# Tuning an antibody against DNA-directed RNA polymerase subunit alpha

The target is DNA-directed RNA polymerase subunit alpha.

Target sequence: MMFAEVEMKLAQYAQWAGNPLRPLNFPGRSIYARAIPDTIDEDALPALSDEEARAVGNALLALKQHQPQSHRAIEARFFFRMADDEIGRRCGLGTRKRVHEIRQRGYAFLQGRLSV

Starting antibody Fv, numbered sequentially along each chain: VH: QVQLQESGPGLVKPSETLSLTCTVSGGSITGSLYSWGWIRQPPGKGLEWIGSIYSSGSTKYNPSLKSRVTISVDTSKNQFSLKMNSMTAADTAVYYCARSEYKYDDDSRSFITVDFPYWGQGTLVTVSS VL: QSALTQPPSVSGAPGQRVAISCTGSSANIGGGHSVHWYQQLPRTAPKLLIYGRSNRASGVPDRFSGSQSGTSASLVITGLQPEDEADYFCQSRDSRLKAKVFGTGTKVTVL

Modelled complex:
Amino acid sequence: MMFAEVEMKLAQYAQWAGNPLRPLNFPGRSIYARAIPDTIDEDALPALSDEEARAVGNALLALKQHQPQSHRAIEARFFFRMADDEIGRRCGLGTRKRVHEIRQRGYAFLQGRLSV
Amino acid sequence: QVQLQESGPGLVKPSETLSLTCTVSGGSITGSLYSWGWIRQPPGKGLEWIGSIYSSGSTKYNPSLKSRVTISVDTSKNQFSLKMNSMTAADTAVYYCARSEYKYDDDSRSFITVDFPYWGQGTLVTVSS
Amino acid sequence: QSALTQPPSVSGAPGQRVAISCTGSSANIGGGHSVHWYQQLPRTAPKLLIYGRSNRASGVPDRFSGSQSGTSASLVITGLQPEDEADYFCQSRDSRLKAKVFGTGTKVTVL
């Protein structure tokens, strides 16, 4: 898949956002910290630096402004760990296939912003 | 397709520093979806993870060895390396380099680690006085 | 004292089923960390068989299967063949030791 590195950075960012030791004065306090569930089969991913996390956070803010449906689908997938059919139902984004397409468009936007 | 090969001395004197290099071919060391590890195995015994290095340059080490281990990467040579100080006879082992992968798993809706689908052939390091 | 304990040896005749246990604790298998399994032929590097609890690595025959429950995991080999004679190791992350830990190893002998 062409967006595996974007997906990896999103997963790393979700882990960073849930870390209770992250700096409190970082731009845009993470609203996702309580929404990320514990998993039973997760190894800790390598940590993002604060600089890398800022870059991902800024790219996500831009995505929210320019492609709000893609932002919502990606948020639901990575921060709330929803499956695509569940995203379609709960976020009003249509079928599993349509949600997949919406996420792919968002990944392309993020890839351009993150230079990955 | 990706291949890993350890190189370095087979004999190290007690108290000296071991230096090993792993050369990666058939793939790049720089991908963010991979991490690179060192594992050792004393003759006739089990496996011990020494540490890993990530594409970011960050490292994680087995805490039992952390005080004397350094893992580094040289992207221009497509290599990563192990240095282990203060070698003793207990450190005699076959040393392997290996690659871990991160895969997105739809069932868990998260990335999982795949340890270790690719290994070097191993190199025996003997610590002898 | 090993974080993951395996029987030292198991044996079976060709065609039979053998099972290898991997016993851990709440710090590793019981904490939700998945188990990997490796085959090691004499004088060779380990070969990944099972990752992420029960996923077979590429090229691994379906007669190898893995499972885990509670604080333990199991590797099962059905239709045992002479080439399966090897050492087998489990592996998991351990959150107390903050390390990837390997099991004590099991020698499989084909009679």
């Amino acid at each position: 898949m062409m967006f595996a590195e974007v997906e990896m950075k999103l997963a790393q960012y979700a882990q960073w956002a849930g870390n209770p030791l992250r700096p409190l004065n970082f731009p845009g306090r993470s609203i996702y910290a309580r929404a990320i569930p514990d998993t039973i089969d997760e190894d800790a991913l390598p940590a993002l630096s604060d600089e890398e996390a800022r870059a991902v956070g800024n790219a996500l803010l831009a995505l929210k402004q320019h492609q709000p449906q893609s932002h919502r689908a990606i948020e639901a997938r990575f921060f709330f760990r929803m499956a695509d059919d569940e995203i379609g139902r709960r976020c009003g984004l249509g079928t599993r296939k349509r949600v997949h397409e919406i996420r792919q468009r968002g990944y392309a936007f993020l890839q351009g912003r993150l230079s990955v | 397709q990706v291949q890993l090969q350890e190189s370095g001395p087979g004999l190290v004197k007690p108290s000296e520093t071991l230096s090993l290099t792993c050369t990666v071919s058939g793939g790049s060391i720089t991908g963010s979806l991979y991490s690179w590890g060192w594992i050792r195995q004393p003759p006739g015994k089990g496996l011990e993870w020494i540490g890993s290095i990530y594409s970011s340059g960050s490292t994680k080490y087995n805490p039992s060895l952390k005080s004397r281990v350094t893992i580094s990467v040289d992207t221009s040579k497509n290599q990563f390396s192990l240095k282990m100080n203060s070698m003793t006879a207990a450190d005699t082992a076959v040393y392997y380099c290996a690659r871990s992968e991160y895969k997105y798993d739809d069932d868990s809706r998260s990335f999982i680690t795949v340890d270790f689908p690719y290994w070097g052939q191993g190199t025996l390091v003997t610590v002898s006085s | 004292q090993s974080a993951l304990t395996q029987p030292p040896s198991v044996s079976g005749a060709p065609g039979q089923r053998v099972a290898i246990s991997c016993t851990g604790s709440s710090a590793n298998i019981g904490g939700g960390h998945s188990v990997h399994w490796y085959q090691q032929l004499p004088r060779t590097a380990p070969k990944l068989l099972i990752y992420g609890r029960s996923n077979r690595a590429s090229g691994v025959p379906d007669r190898f299967s893995g499972s885990q429950s509670g604080t333990s995991a199991s590797l099962v080999i059905t239709g045992l063949q002479p080439e399966d004679e090897a050492d087998y190791f489990c592996q998991s992350r351990d959150s107390r030791l903050k390390a990837k830990v390997f099991g004590t190893g099991t020698k499989v002998t084909v009679l």

All structures and binding outcomes here are computed predictions, not measurements.

## Variant 1: heavy R109K, light G31N

Heavy Arg109, in CDR-H3, rests against target Arg81, Met82 and Ala83 and hydrogen-bonds to the Arg81 backbone. Light Gly31, in CDR-L1, grazes target Ile40.

The variant's predicted grip is looser than before, so the starting design remains the template, the design on which substitutions are made. No reliable pose emerges, and either substitution could be responsible.

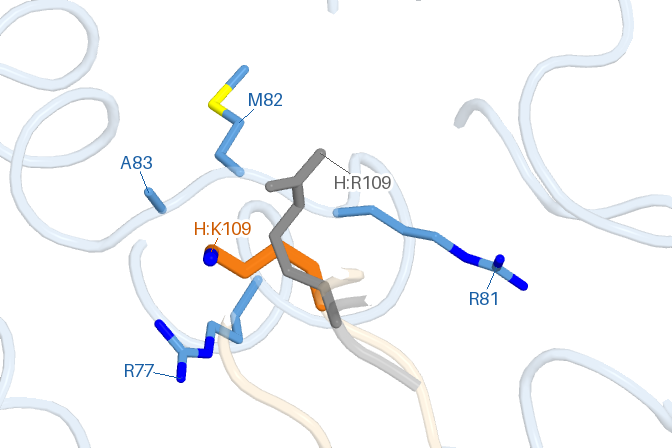
Heavy R109K beside target Arg77 and Arg81 to Ala83, with the old side chain gray, the new one orange and target residues blue. Only one of the repeated predictions is pictured each time, with dashes for its possible hydrogen bonds; the text counts only contacts that most of the models share.

## Variant 2: heavy I112H

Heavy Ile112, in CDR-H3, only brushes target Asp41.

The change seems to help predicted binding and joins the template. His112 makes no lasting contact, but the pose shifts: heavy Arg109 replaces heavy Tyr104 in leaning on target Arg77, and light Arg93 reaches target Glu42. The benefit is probably indirect, perhaps because a polar side chain sits more comfortably near this acidic loop.

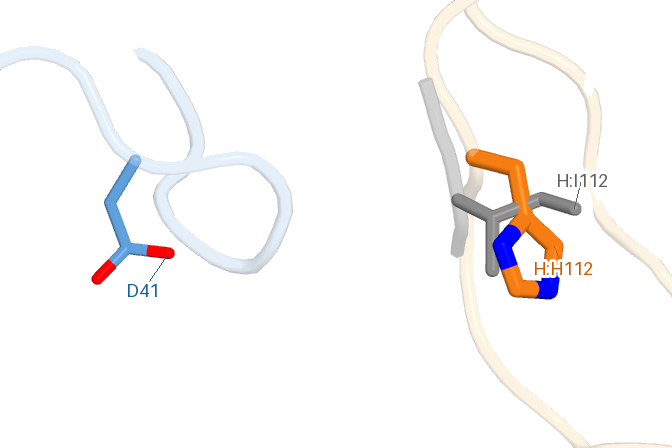
Heavy I112H near target Asp41.

## Variant 3: heavy S32N, Y102E, R109E, light R93L

Heavy Ser32, in CDR-H1, skims target Glu5 and Met8. Heavy Tyr102, in CDR-H3, covers target Met8, Leu45 and Pro46, while heavy Arg109 lies along target Arg77 and Arg81 to Ala83. Light Arg93, in CDR-L3, meets target Asp41 and Glu42.

Predicted affinity falls far below the template's, and no dependable pose is found. Putting glutamate on a hydrophobic patch and removing Arg109 are both plausible costs, though neither is isolated.

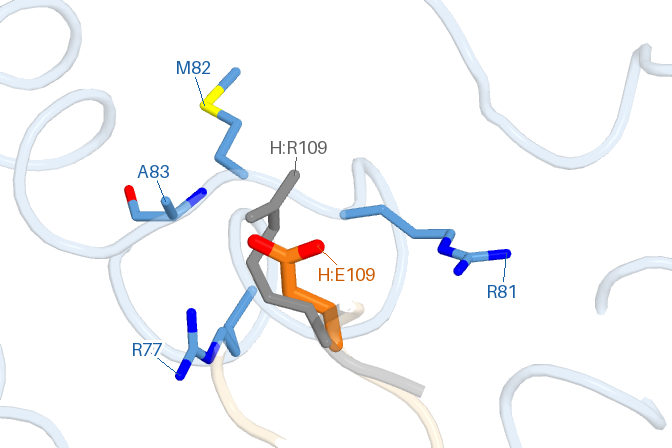
Heavy R109E beside target Arg77 and Arg81 to Ala83.

## Variant 4: heavy S32W, S108W

Both serines sit at the interface's edge, heavy Ser32 by target Glu5 and Met8, and heavy Ser108, in CDR-H3, by target Arg81.

With these substitutions, the modelled interaction is badly undermined, and the template stands. The antibody has no trustworthy placement. The large rings might crowd the target or distort their own loops.

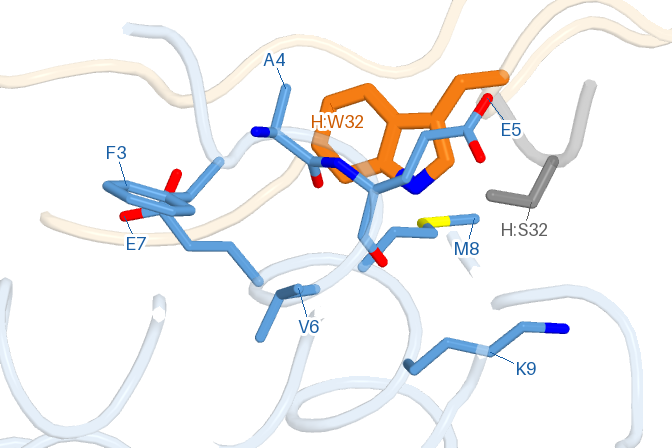
Heavy S32W, laid onto the template's pose, beside target Phe3 to Lys9.

## Variant 5: heavy S32G, S108H

The same heavy serines, in light contact with target Glu5, Met8 and Arg81, become glycine and histidine.

The predicted effect is strongly unfavorable, again without a clear pose, and neither substitution is kept. Glycine adds no bulk, so crowding at heavy position 32 cannot explain both results. One or both serines may support loop shape.

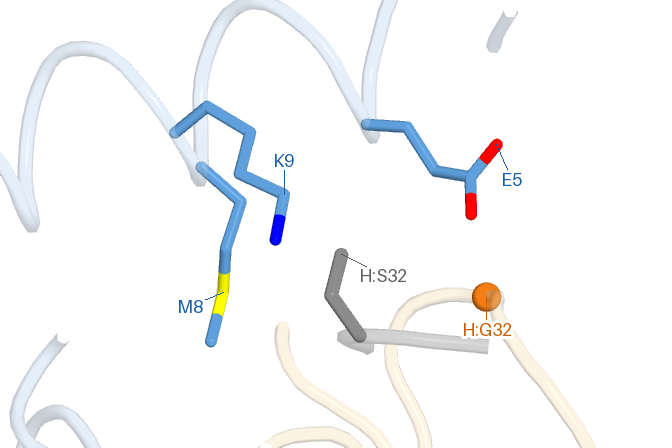
Heavy S32G near target Glu5, Met8 and Lys9.

## Variant 6: heavy G31L, S32V, Y104F, light H33Y

Heavy Gly31 and Ser32 brush target Glu5, with Ser32 also near Met8. Heavy Tyr104, in CDR-H3, hydrogen-bonds to target Arg77, and light His33, in CDR-L1, grazes target Asp41.

These substitutions are expected to make the antibody bind much worse and are dropped. The pose is unresolved. Phenylalanine lacks tyrosine's hydrogen-bonding hydroxyl, but the new hydrophobic side chains in CDR-H1 could matter as much.

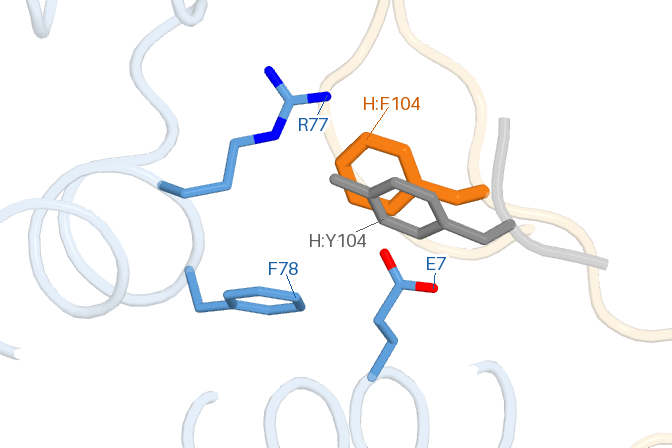
Heavy Y104F among target Glu7, Arg77 and Phe78.

## Variant 7: heavy T30S, Y102W, light H33Q, R93Y

Heavy Thr30, in CDR-H1, has no consistent contact, while heavy Tyr102 covers target Met8, Leu45 and Pro46. Light His33 skims target Asp41, and light Arg93 lies against Asp41 and Glu42.

The predicted grip is tighter than before, and all four substitutions enter the template. In a shifted pose, heavy Trp102 covers the same patch and heavy Ser30 stays clear. Light Gln33 hydrogen-bonds to the target Asp41 backbone and contacts Glu42, light Tyr93 only brushes Asp41 and Asp43, and light Lys100 gains a salt bridge to Asp43. The broader ring and new polar bonds may share the credit.

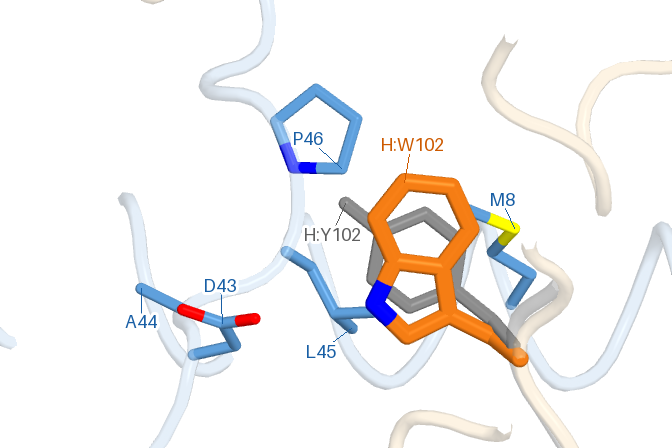
Heavy Y102W beside target Met8 and Asp43 to Pro46.

## Variant 8: heavy G31N, R109H

Heavy Gly31 grazes target Glu5. Heavy Arg109 spans target Arg77 and Arg81 to Ala83, bonding to the Arg81 backbone.

The pair seems to hurt predicted binding severely and is discarded. Heavy Asn31 still just reaches Glu5. Heavy His109 hydrogen-bonds to target Arg77 but loses Met82 and the backbone bond, suggesting that a short ring cannot match arginine's reach.

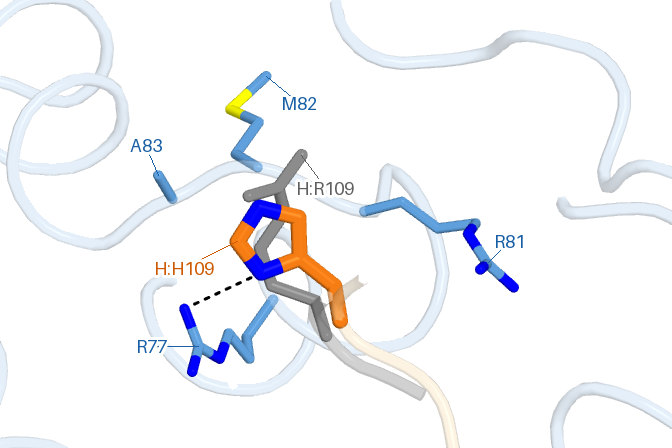
Heavy R109H beside target Arg77 and Arg81 to Ala83.

## Variant 9: heavy S32K, L33K, light Y93P, S95R

In CDR-H1, heavy Ser32 skims target Glu5 and Met8, and heavy Leu33 rests on Ala4, Glu5 and Met8. In CDR-L3, light Tyr93 and Ser95 brush target Asp41, with Tyr93 also near Asp43.

Predicted affinity declines from the template, which is retained. Heavy Lys33 keeps only Met8, while heavy Lys32 and light Arg95 make glancing contacts without salt bridges. Light Pro93, Gln33 and Ser34 engage target Glu42, apparently too little to offset trading leucine for unpaired charges.

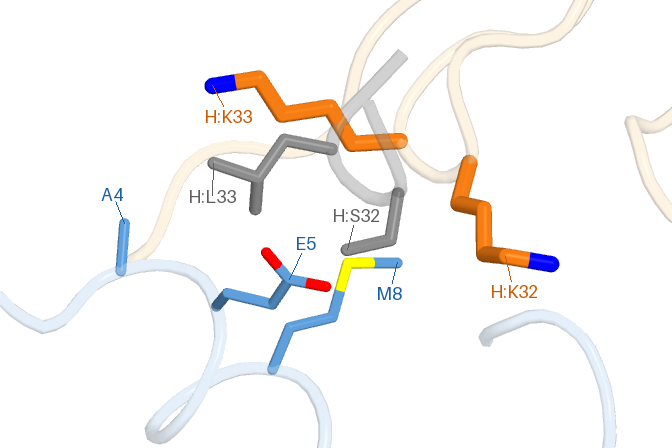
Heavy L33K and S32K near target Ala4, Glu5 and Met8.

## Variant 10: heavy R109K

This time lysine alone replaces heavy Arg109, with its contacts to target Arg77 and Arg81 to Ala83.

The modelled interaction is greatly weakened, so arginine stays. No credible pose remains. Because lysine is also positive, charge is evidently not enough. Arginine's flat guanidinium group, able both to stack and to donate hydrogen bonds, likely makes the difference.

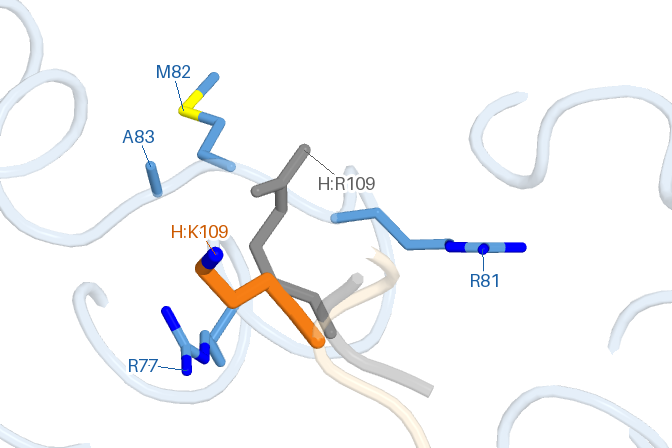
Heavy R109K, laid onto the template's pose, beside target Arg77 and Arg81 to Ala83.

## Variant 11: heavy W102L, R109D, S110Q, H112R

All four sit in CDR-H3. Heavy Trp102 covers target Met8, Leu45 and Pro46, and heavy Arg109 holds the Arg81 region. Heavy Ser110 and His112 graze target Arg81 and Glu42, respectively.

The predicted effect is highly unfavorable, with no settled pose, and the template is unchanged. Losing Arg109 could suffice, and shrinking Trp102 may add to the cost.

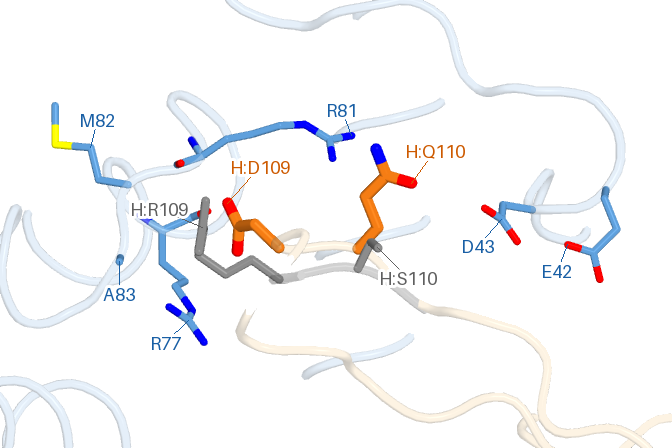
Heavy R109D and S110Q with target Glu42, Asp43, Arg77 and Arg81 to Ala83.

## Variant 12: heavy S110R, F111V

Heavy Ser110 brushes target Arg81, while heavy Phe111 nestles among target Glu7, Met8, Ala11 and Leu45.

The pair is expected to make the antibody bind better and joins the template. Heavy Val111 keeps Met8 and Leu45, and heavy Arg110 skims target Ile36 and Pro37. As the pose shifts, heavy Leu33 takes over target Pro46 from heavy Tyr54, which now hydrogen-bonds to target Asp43. Heavy Trp102 leaves Met8, and heavy Tyr104 loses its bond to target Arg77. The smaller valine may let the antibody reseat, though its effect cannot be separated from Arg110's.

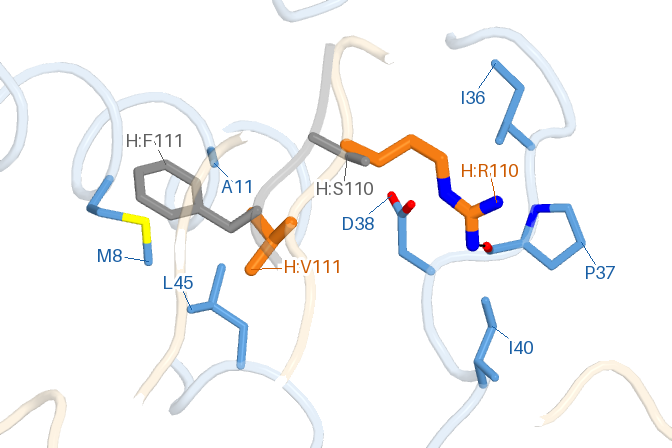
Heavy F111V and S110R with target Met8, Ala11, Ile36 to Asp38, Ile40 and Leu45.

## Variant 13: heavy T113I

Heavy Thr113, in CDR-H3, lies against target Asp41 and Asp43 and hydrogen-bonds to the Asp43 backbone.

The predicted grip is looser, so threonine stays. Ile113 merely grazes target Thr39, and the pose moves, breaking hydrogen bonds from heavy Lys60 and light Gln33 to the backbones of target Glu42 and Ile40. Threonine's small size and hydroxyl probably help seat this loop.

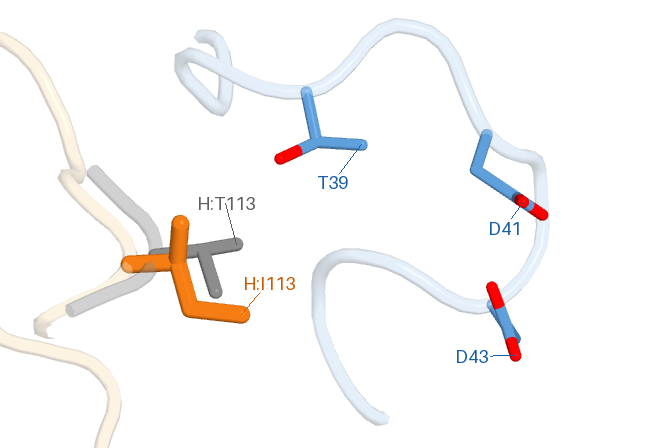
Heavy T113I near target Thr39, Asp41 and Asp43.

## Variant 14: heavy S35K, Y104F, R110H, T113K

Heavy Ser35, in CDR-H1, has no regular contact. Heavy Tyr104 leans on target Glu7 and Phe78, heavy Arg110 skims target Ile36 and Pro37, and heavy Thr113 bonds to the target Asp43 backbone.

The changes seem to hurt predicted binding greatly, and none is kept. Yet both new lysines form salt bridges to Asp43, Lys113 adds one to target Glu42, and Phe104 gains target Ala11, while His110 stays peripheral. The lysines may displace better partners: the backbone bonds from heavy Thr113 and Trp102 to Asp43 vanish, as does heavy Lys60's bridge to Glu42.

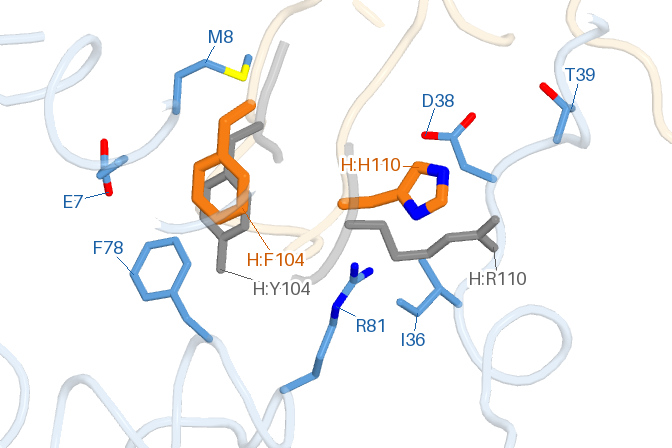
Heavy Y104F and R110H with target Glu7, Met8, Ile36, Asp38, Thr39, Phe78 and Arg81.

## Variant 15: heavy G31S, R109L

Heavy Gly31 now has no stable contact. Heavy Arg109 still holds target Arg81 to Ala83, despite lying near the like-charged Arg77.

Predicted affinity drops sharply, and the template stands. Heavy Ser31 hydrogen-bonds to target Glu5, and heavy Leu109 touches the same residues as arginine but without the Arg81 backbone bond. The pose shifts, pulling heavy Tyr54 off target Asp43. Shape alone appears insufficient at heavy position 109, although Ser31 may contribute.

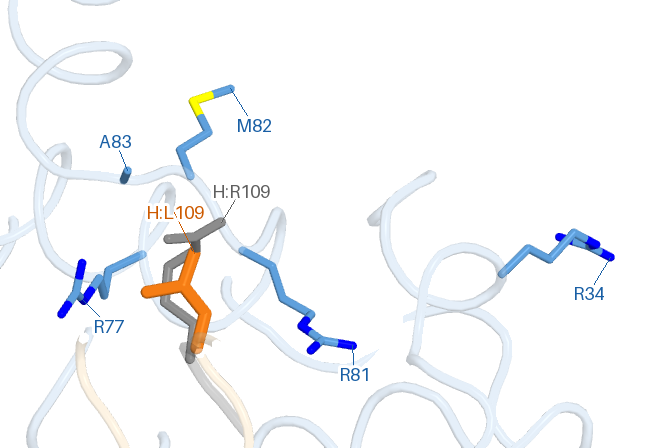
Heavy R109L with target Arg34, Arg77 and Arg81 to Ala83.

## The resulting design

Variant 12 is the best overall, carrying heavy T30S, Y102W, S110R, F111V and I112H, plus light H33Q and R93Y. It is predicted to bind far better than the start, with moderate confidence in the interface.

Final sequence: VH: QVQLQESGPGLVKPSETLSLTCTVSGGSISGSLYSWGWIRQPPGKGLEWIGSIYSSGSTKYNPSLKSRVTISVDTSKNQFSLKMNSMTAADTAVYYCARSEWKYDDDSRRVHTVDFPYWGQGTLVTVSS VL: QSALTQPPSVSGAPGQRVAISCTGSSANIGGGQSVHWYQQLPRTAPKLLIYGRSNRASGVPDRFSGSQSGTSASLVITGLQPEDEADYFCQSYDSRLKAKVFGTGTKVTVL

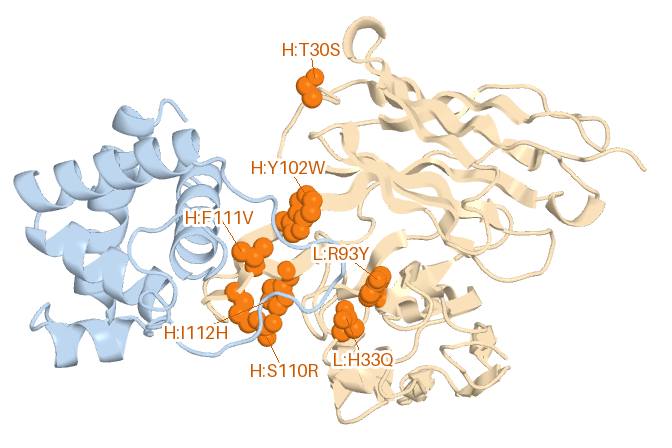
The final complex, with the target pale blue, the antibody pale orange and side chains that differ from the start as orange spheres.

## What this target wants

The predictions favor arginine at heavy 109, lying along target Arg81 to Ala83 and bonding to the backbone. Every variant replacing it fares worse, including lysine alone. Nearby, heavy Asp106 forms salt bridges to target Arg77 and Arg103, and heavy Tyr104 rests on Glu7 and Phe78.

Over target Met8, Leu45 and Pro46, they favor hydrophobic side chains: leucine at heavy 33, an aromatic at heavy 102 and, alongside heavy Arg110, a compact valine at heavy 111.

The target's acidic loop, Ile40 to Asp43, appears to want well-placed hydrogen bonds. Heavy Thr113, Trp102 and Lys60 and light Gln33 bond to its backbone, heavy Tyr54 bonds to Asp43, and heavy Lys60 and light Lys100 supply salt bridges.

The predictions argue against charges on the hydrophobic patch, larger replacements for heavy Thr113, and extra salt bridges that cost backbone bonds. Changes to heavy Gly31, Ser32 and Ser108 also deserve caution: they appear only in variants that fare worse, though none is tested alone.